The target, an HTH merR-type domain-containing protein from Candidatus Woesebacteria (possibly a single domain of it): MADEAKKKKVRLDDLPDLLTVREVAEILRVSPLTIKRWGKRGKLPAIRINSRGDRRYKKEAVLWLLGMQEKSE

The starting binder, a 122-residue nanobody: QVQLQESGGGLVQPGGSLTLSCAASGYTFNTIYIGWFRQAPGKENEGVAAIFTDSGSITYADSVKGRFTISRDNAKDTVYLRMNSLKPEDTAIYYCASLNKDSLGYILTSYWGQGTQVTVSS

Structure prediction before any mutation:
Amino acid sequence: MADEAKKKKVRLDDLPDLLTVREVAEILRVSPLTIKRWGKRGKLPAIRINSRGDRRYKKEAVLWLLGMQEKSE
Amino acid sequence: QVQLQESGGGLVQPGGSLTLSCAASGYTFNTIYIGWFRQAPGKENEGVAAIFTDSGSITYADSVKGRFTISRDNAKDTVYLRMNSLKPEDTAIYYCASLNKDSLGYILTSYWGQGTQVTVSS
């Protein structure tokens, strides 16, 4: 079930342009709570898509943040 | 294997301009984005600008919008960051970086250059 993430196994062609909190959590390997905190701080802006405030995240913003989090050992 | 080499950093006065270059070499197939990050002393890395290859989308950090321009050479192996109206807050090491898919199409690998220093002071 879980992919090994040493080199960030992600099937990009299956992902929509707007991602749910759950999808972002799987990609970045952080909790949904952390993702919501980042949205509040401006680190990963959230898009609210309905009156209930459901959140979406641009795939490109998530990928840019993912690449930034990698560092050489 | 992708290798990235930055150049063009230096010392410049506030209000001045610099253009950074990033030469990519090695296997650059399946690049998702190539762009620039920076790290000032005592601060975390932050994204500056990126070009996403499939969509052609360009993204800038809010702090540099209107002042910095990312562009790509027609030969496709060099990316530029033109920095205008430079401020002391722009002082940092600037890194070129890319995010690539592997040959199987789903493992992501990030590549980073060594960095080039930009210093903006009187």
């Amino acid at each position: 079930m879980a992919d090994e993430a040493k080199k960030k196994k992600v099937r990009l062609d299956d992902l929509p342009d707007l991602l749910t909190v759950r999808e972002v959590a799987e990609i970045l390997r952080v909790s949904p709570l952390t993702i919501k905190r980042w949205g509040k701080r401006g680190k990963l802006p959230a898009i609210r898509i309905n009156s209930r405030g459901d959140r979406r995240y641009k795939k490109e913003a998530v990928l840019w943040l993912l690449g930034m989090q990698e560092k050489s050992e | 294997q992708v290798q990235l080499q930055e150049s063009g950093g230096g010392l410049v006065q506030p209000g001045g301009s610099l253009t950074l270059s990033c030469a990519a070499s090695g296997y650059t197939f399946n690049t998702i984005y190539i762009g620039w990050f920076r790290q000032a002393p005592g601060k975390e890395n932050e994204g500056v600008a990126a070009i996403f290859t499939d969509s052609g989308s360009i993204t800038y950090a809010d702090s540099v919008k209107g002042r910095f321009t990312i562009s790509r050479d027609n030969a496709k192996d060099t990316v530029y960051l033109r920095m205008n109206s430079l401020k002391p807050e722009d002082t940092a090491i600037y890194y070129c970086a890319s995010l690539n898919k592997d040959s199987l199409g789903y493992i992501l690998t990030s590549y980073w250059g060594q960095g080039t220093q930009v210093t903006v002071s009187s």

The site centred on the target's helical residues E60, L63, W64 and M68, with L12 nearby. The nanobody's Y33, A50 and T59 gathered around W64, while framework residues F37, N45 and W112 covered M68. Its CDR3 ran alongside the target's N-terminal stretch, making backbone hydrogen bonds to K8 and V10. Residues are numbered sequentially along each chain, without an antibody numbering scheme. All structures and changes in binding described here came from computation, not from measurement.

The first step, K101S in CDR3, was predicted to be beneficial. The lysine had rested against the target's L12, whereas the serine made no lasting contact. The binder's L108 and S110 lost contacts, but its L104 gained a backbone hydrogen bond to R11, Y106 reached K9 and F52 reached L63. Removing a long, charged side chain may have let the loop settle differently. This variant became the current lead.

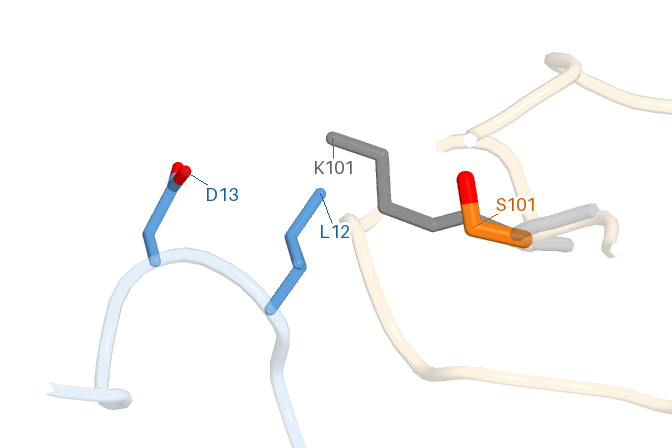
K101S beside the target's L12 and D13, with the old side chain gray, the new one orange and target residues blue. These views use one predicted model apiece and draw its polar contacts as dashes; some don't hold up in repeat predictions, and the text doesn't count them.

I32T/F52L had a strongly negative predicted effect. In the lead, I32 of CDR1 touched the target's L12, and F52 of CDR2 lay against E60 and L63. Both replacements reduced the nonpolar surface on offer, but the variant could not be placed reliably on the target, so its contacts were unknown.

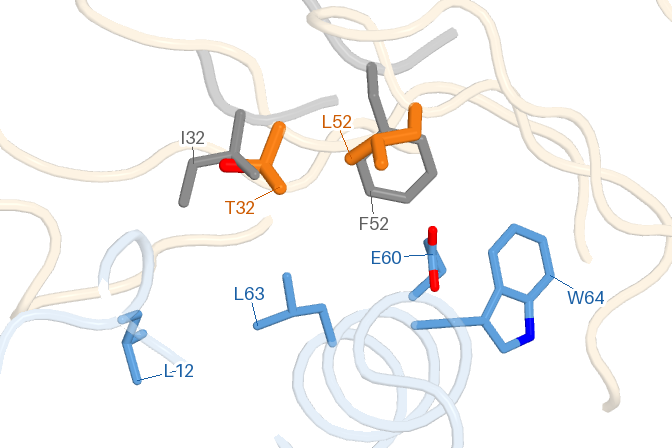
I32T/F52L with the target's L12, E60, L63 and W64.

Y33N/Y111N was also predicted to be strongly deleterious. The binder's Y33 had lain against L63 and W64 and hydrogen-bonded to the L63 backbone, while Y111 in CDR3 touched S72. Asparagine can form hydrogen bonds but lacks tyrosine's reach and broad face. No trustworthy complex emerged, and the two replacements could not be judged separately.

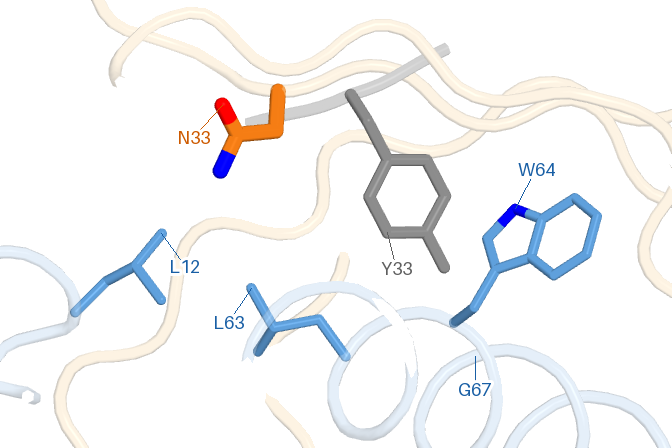
Y33N near the target's L12, L63, W64 and G67.

For T59W/S110R, the predicted effect was large and negative, again without a dependable model of the complex. T59 in CDR2 had touched the target's W64. S110 in CDR3 had sat against G67 and formed hydrogen bonds with the backbone of G67 and of E70 through S72. Arginine would probably struggle to fit so close to the main chain, although the bulky tryptophan could also have contributed.

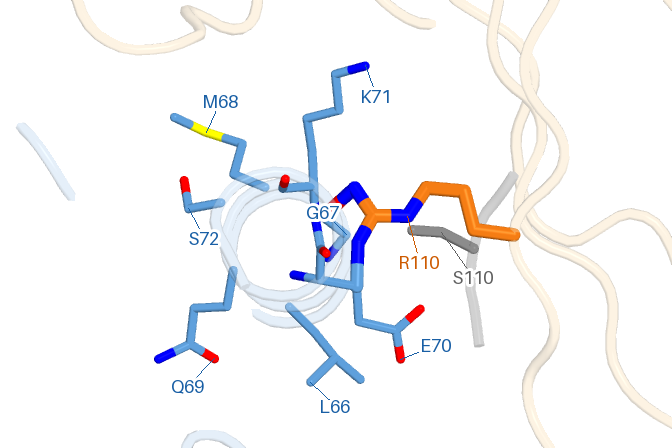
S110R beside the target segment from L66 to S72.

The next step, I32K/L104N, was predicted to be deleterious. The binder's K32 formed a salt bridge with D13 in place of the isoleucine's contact with L12, and N104 in CDR3 lost the backbone hydrogen bond to R11. Despite new framework contacts with the target's K71, the binder's I107 came away from V10 and F52 from L63. The added charge pair apparently did not make up for these losses.

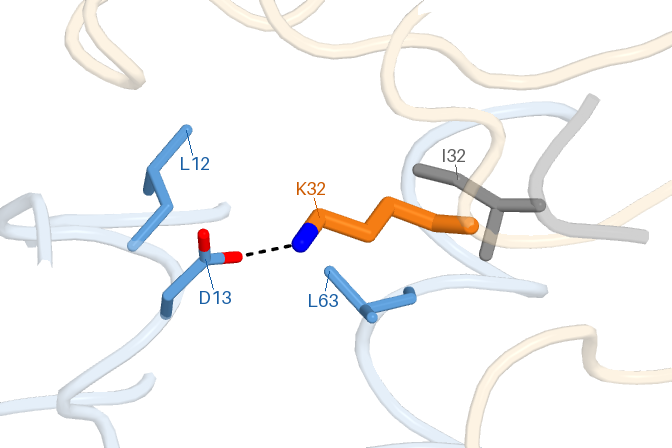
I32K with the target's L12, D13 and L63.

F52L/G105Q gave a strongly negative prediction and no reliable placement. Besides removing the ring beside the target's E60 and L63, it altered a CDR3 glycine whose backbone hydrogen-bonded to that of L12. Glycine permits conformations that glutamine adopts poorly. Both variants containing F52L had fared badly, which cast suspicion on it without isolating it.

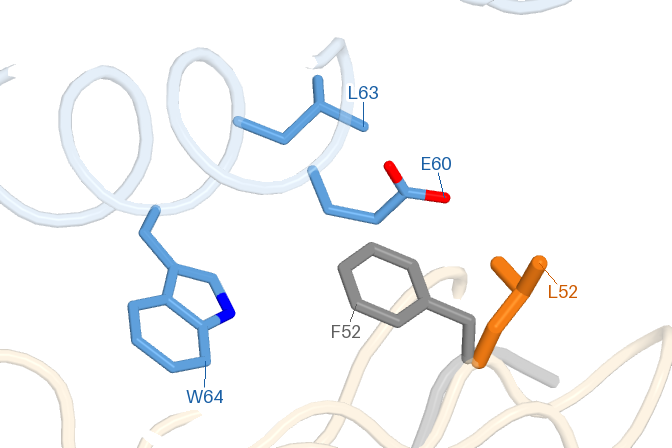
F52L, laid onto the earlier design's pose, with the target's E60, L63 and W64.

On its own, Y106H in CDR3 was predicted to be deleterious. Tyrosine had lain against the target's K9 and R11. Histidine kept only R11 of these and made a backbone hydrogen bond with V10, while the binder's I107 lost its hold on V10 and L104 its bond to R11. The larger ring may have been better at spanning the long basic side chains and keeping the loop aligned.

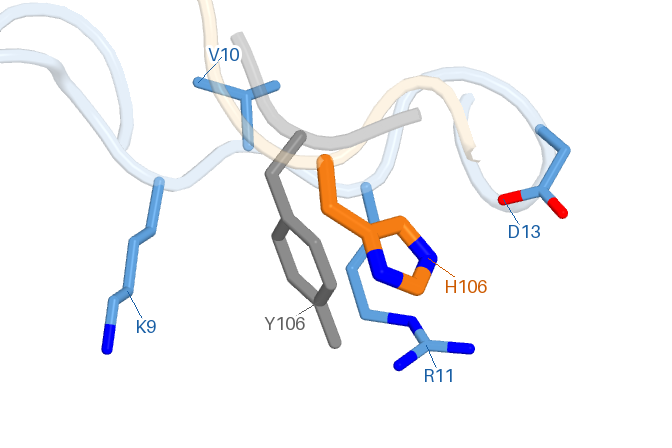
Y106H with the target's K9, V10, R11 and D13.

L104G/T109E, both in CDR3, was predicted to be neutral, and the lead stayed as it was. Glycine preserved the backbone hydrogen bond to the target's R11, and glutamate touched S72 as threonine had. The leucine side chain therefore seemed dispensable, though the asparagine variant had shown that this bond did not survive in every setting.

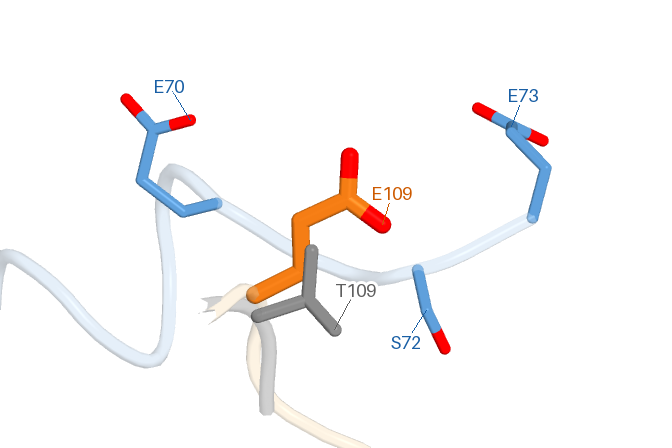
T109E near the target's E70, S72 and E73.

The predicted effect of N100I/T109P was positive, and both CDR3 replacements were carried forward. Neither asparagine nor isoleucine at position 100 engaged the target consistently. P109 kept the contact with the target's S72 and added K71. Proline restricts the backbone and may have steadied the neighbouring S110, but this step alone could not apportion the gain.

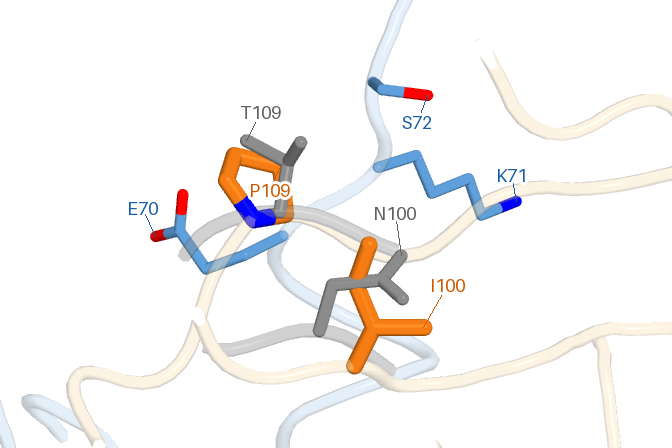
N100I/T109P with the target's E70, K71 and S72.

In CDR2, A50G/S55V came out neutral in the prediction and was not kept. Position 50 only grazed the target's W64, and position 55 only grazed E60, both before and after. With so little contact at stake, the indifference was unsurprising.

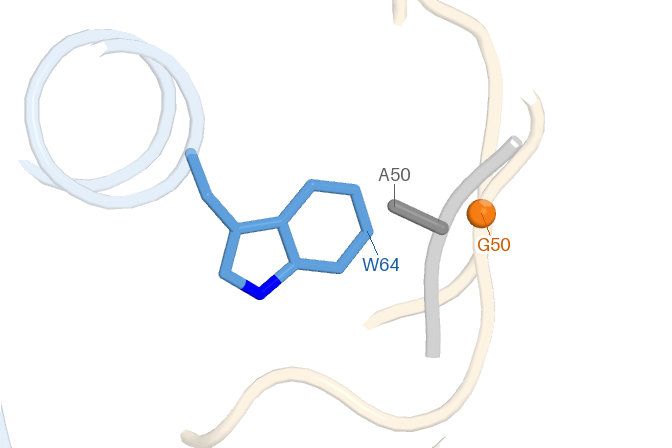
A50G beside the target's W64.

L99M/Y106F in CDR3 was predicted to be deleterious. Methionine kept the contact with the target's L63 and added L66, and phenylalanine still lay against K9 and R11. However, the binder's I107 lost L66, F52 lost L63, and Y33 lost the hydrogen bond it had been making to the W64 backbone. Methionine may have displaced its neighbours, though a role for the missing tyrosine hydroxyl could not be excluded.

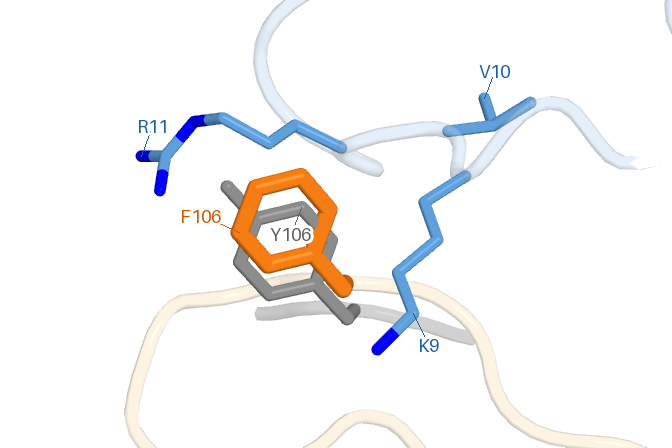
Y106F with the target's K9, V10 and R11.

A large negative effect was predicted for I32F/Y33L in CDR1. F32 reached the target's L63 as well as L12, but L33 merely brushed L63 and W64 and could not supply tyrosine's hydrogen bond. The binder's L99 shifted from L63 to G67, and P109 left K71 and S72, although S110 gained bonds to E70. An extra ring at position 32 evidently did not substitute for the one at 33.

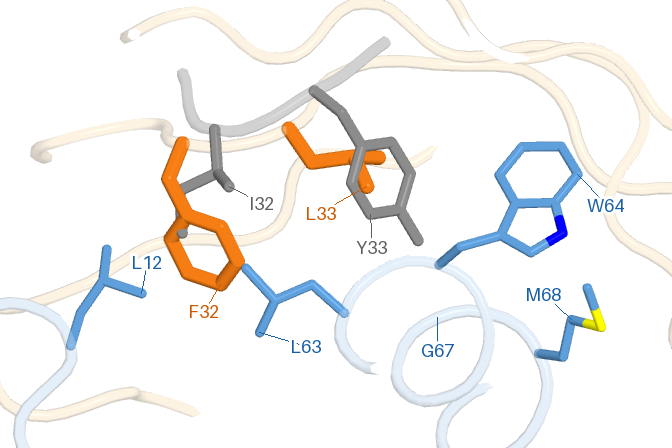
I32F/Y33L with the target's L12, L63, W64, G67 and M68.

F29S/T59R was predicted to be beneficial and became the current lead. Position 29 in CDR1 had no persistent target contact in either form. Whereas T59 had touched only the target's W64, arginine extended across E60, A61 and W64, though the binder's F52 lost L63. No salt bridge was seen, so broader coverage by a long, flexible side chain was the likelier explanation, with an indirect contribution from F29S still possible.

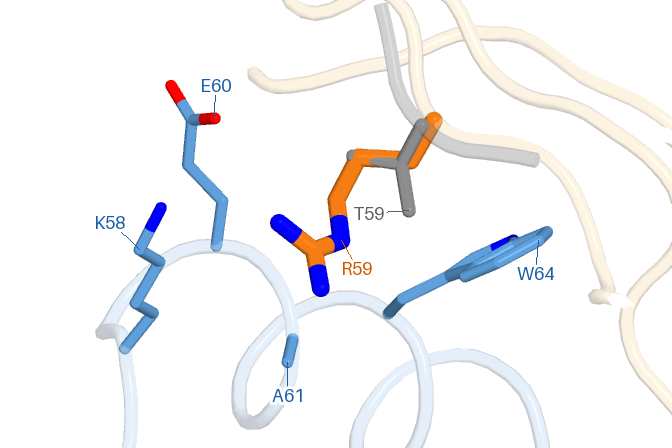
T59R with the target's K58, E60, A61 and W64.

I107T/P109N, in CDR3, was predicted to be strongly deleterious. I107 had paired its backbone with the target's V10 and nestled among V10, L12 and L66, while P109 had touched K71 and S72. Neither new residue held a contact. The binder's L108 moved onto L12 and L66, and S110 lost hydrogen bonds to E70 and S72, suggesting that the loop had slipped once these nonpolar residues were gone.

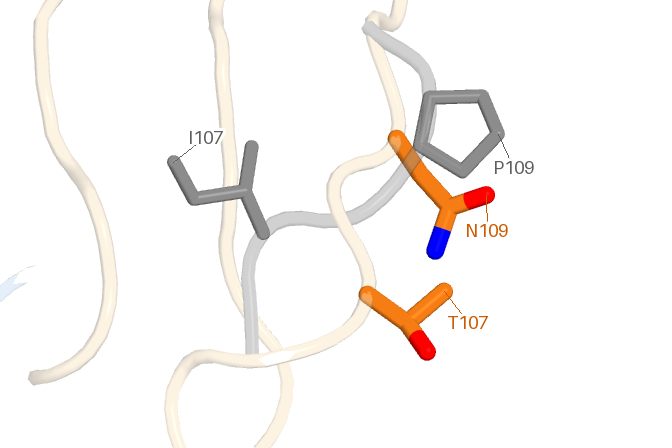
I107T/P109N, with the old binder laid onto the new pose and no target residue close enough to be drawn.

With Y33I/S57R, the predicted effect was strongly negative. R57 in CDR2 made a salt bridge to the target's E60, which serine had hardly reached, but the binder's R59 lost that residue and N45 lost M68. I33 touched L63, giving up both the contact with W64 and the hydrogen bond to its backbone. Every variant lacking Y33 had done very poorly, albeit always with a second replacement present.

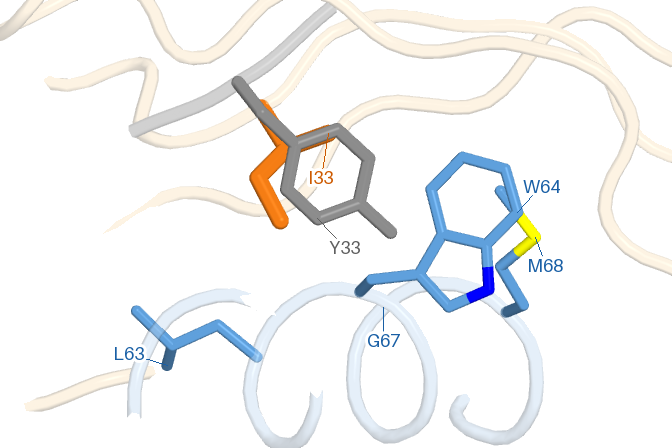
Y33I with the target's L63, W64, G67 and M68.

Reverting one position with P109T was predicted to be deleterious. Threonine kept the target's S72 and hydrogen-bonded to the E70 backbone, but lost K71. The binder's F52, L99 and S110 also gained contacts, so the contacts alone did not explain the decline. The comparison did isolate proline as useful in this background, plausibly through its rigidity.

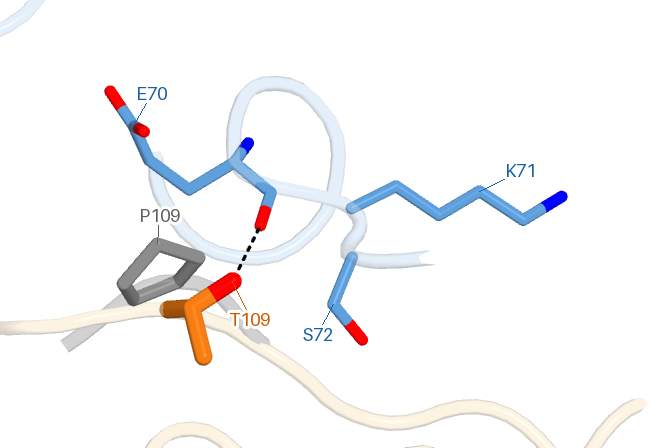
P109T with the target's E70, K71 and S72.

The best design carried F29S/T59R/N100I/K101S/T109P, had a confidently modelled interface, and was predicted to bind far better than the start.

Its sequence: QVQLQESGGGLVQPGGSLTLSCAASGYTSNTIYIGWFRQAPGKENEGVAAIFTDSGSIRYADSVKGRFTISRDNAKDTVYLRMNSLKPEDTAIYYCASLISDSLGYILPSYWGQGTQVTVSS

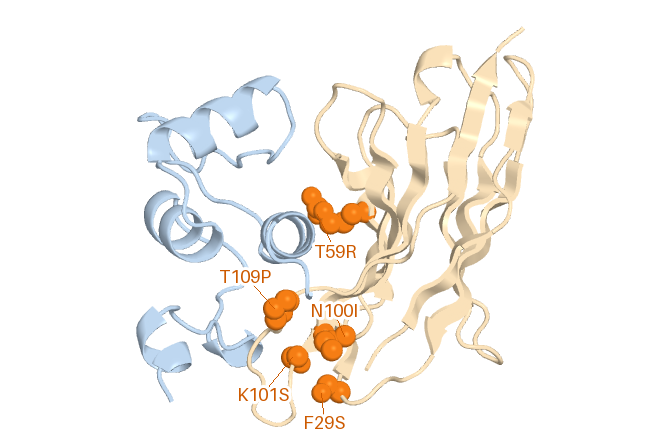
The whole final complex, with the target pale blue, the binder pale orange and side chains that differ from the start shown as orange spheres.

The predictions favor a binder that covers the helical patch around the target's W64 and holds the flanking loops by their backbones. At the helix, they favor tyrosine at binder position 33 for its ring and hydrogen bond, phenylalanine at 52, leucine at 99 and arginine at 59, with framework residues over M68. At the target's V10 to L12, they favor isoleucines at 32 and 107, glycine at 105 and tyrosine at 106, with serine preferred to lysine at 101. At the target's G67 to S72, they favor a rigid proline at 109 followed by a small, hydrogen-bonding serine. Only the preferences at 101, 106 and 109 were tested singly, and positions 50, 55 and 104 showed some tolerance. The predictions argue against shrinking the interface aromatics, crowding the close backbone contacts, or giving up nonpolar contacts while adding a salt bridge.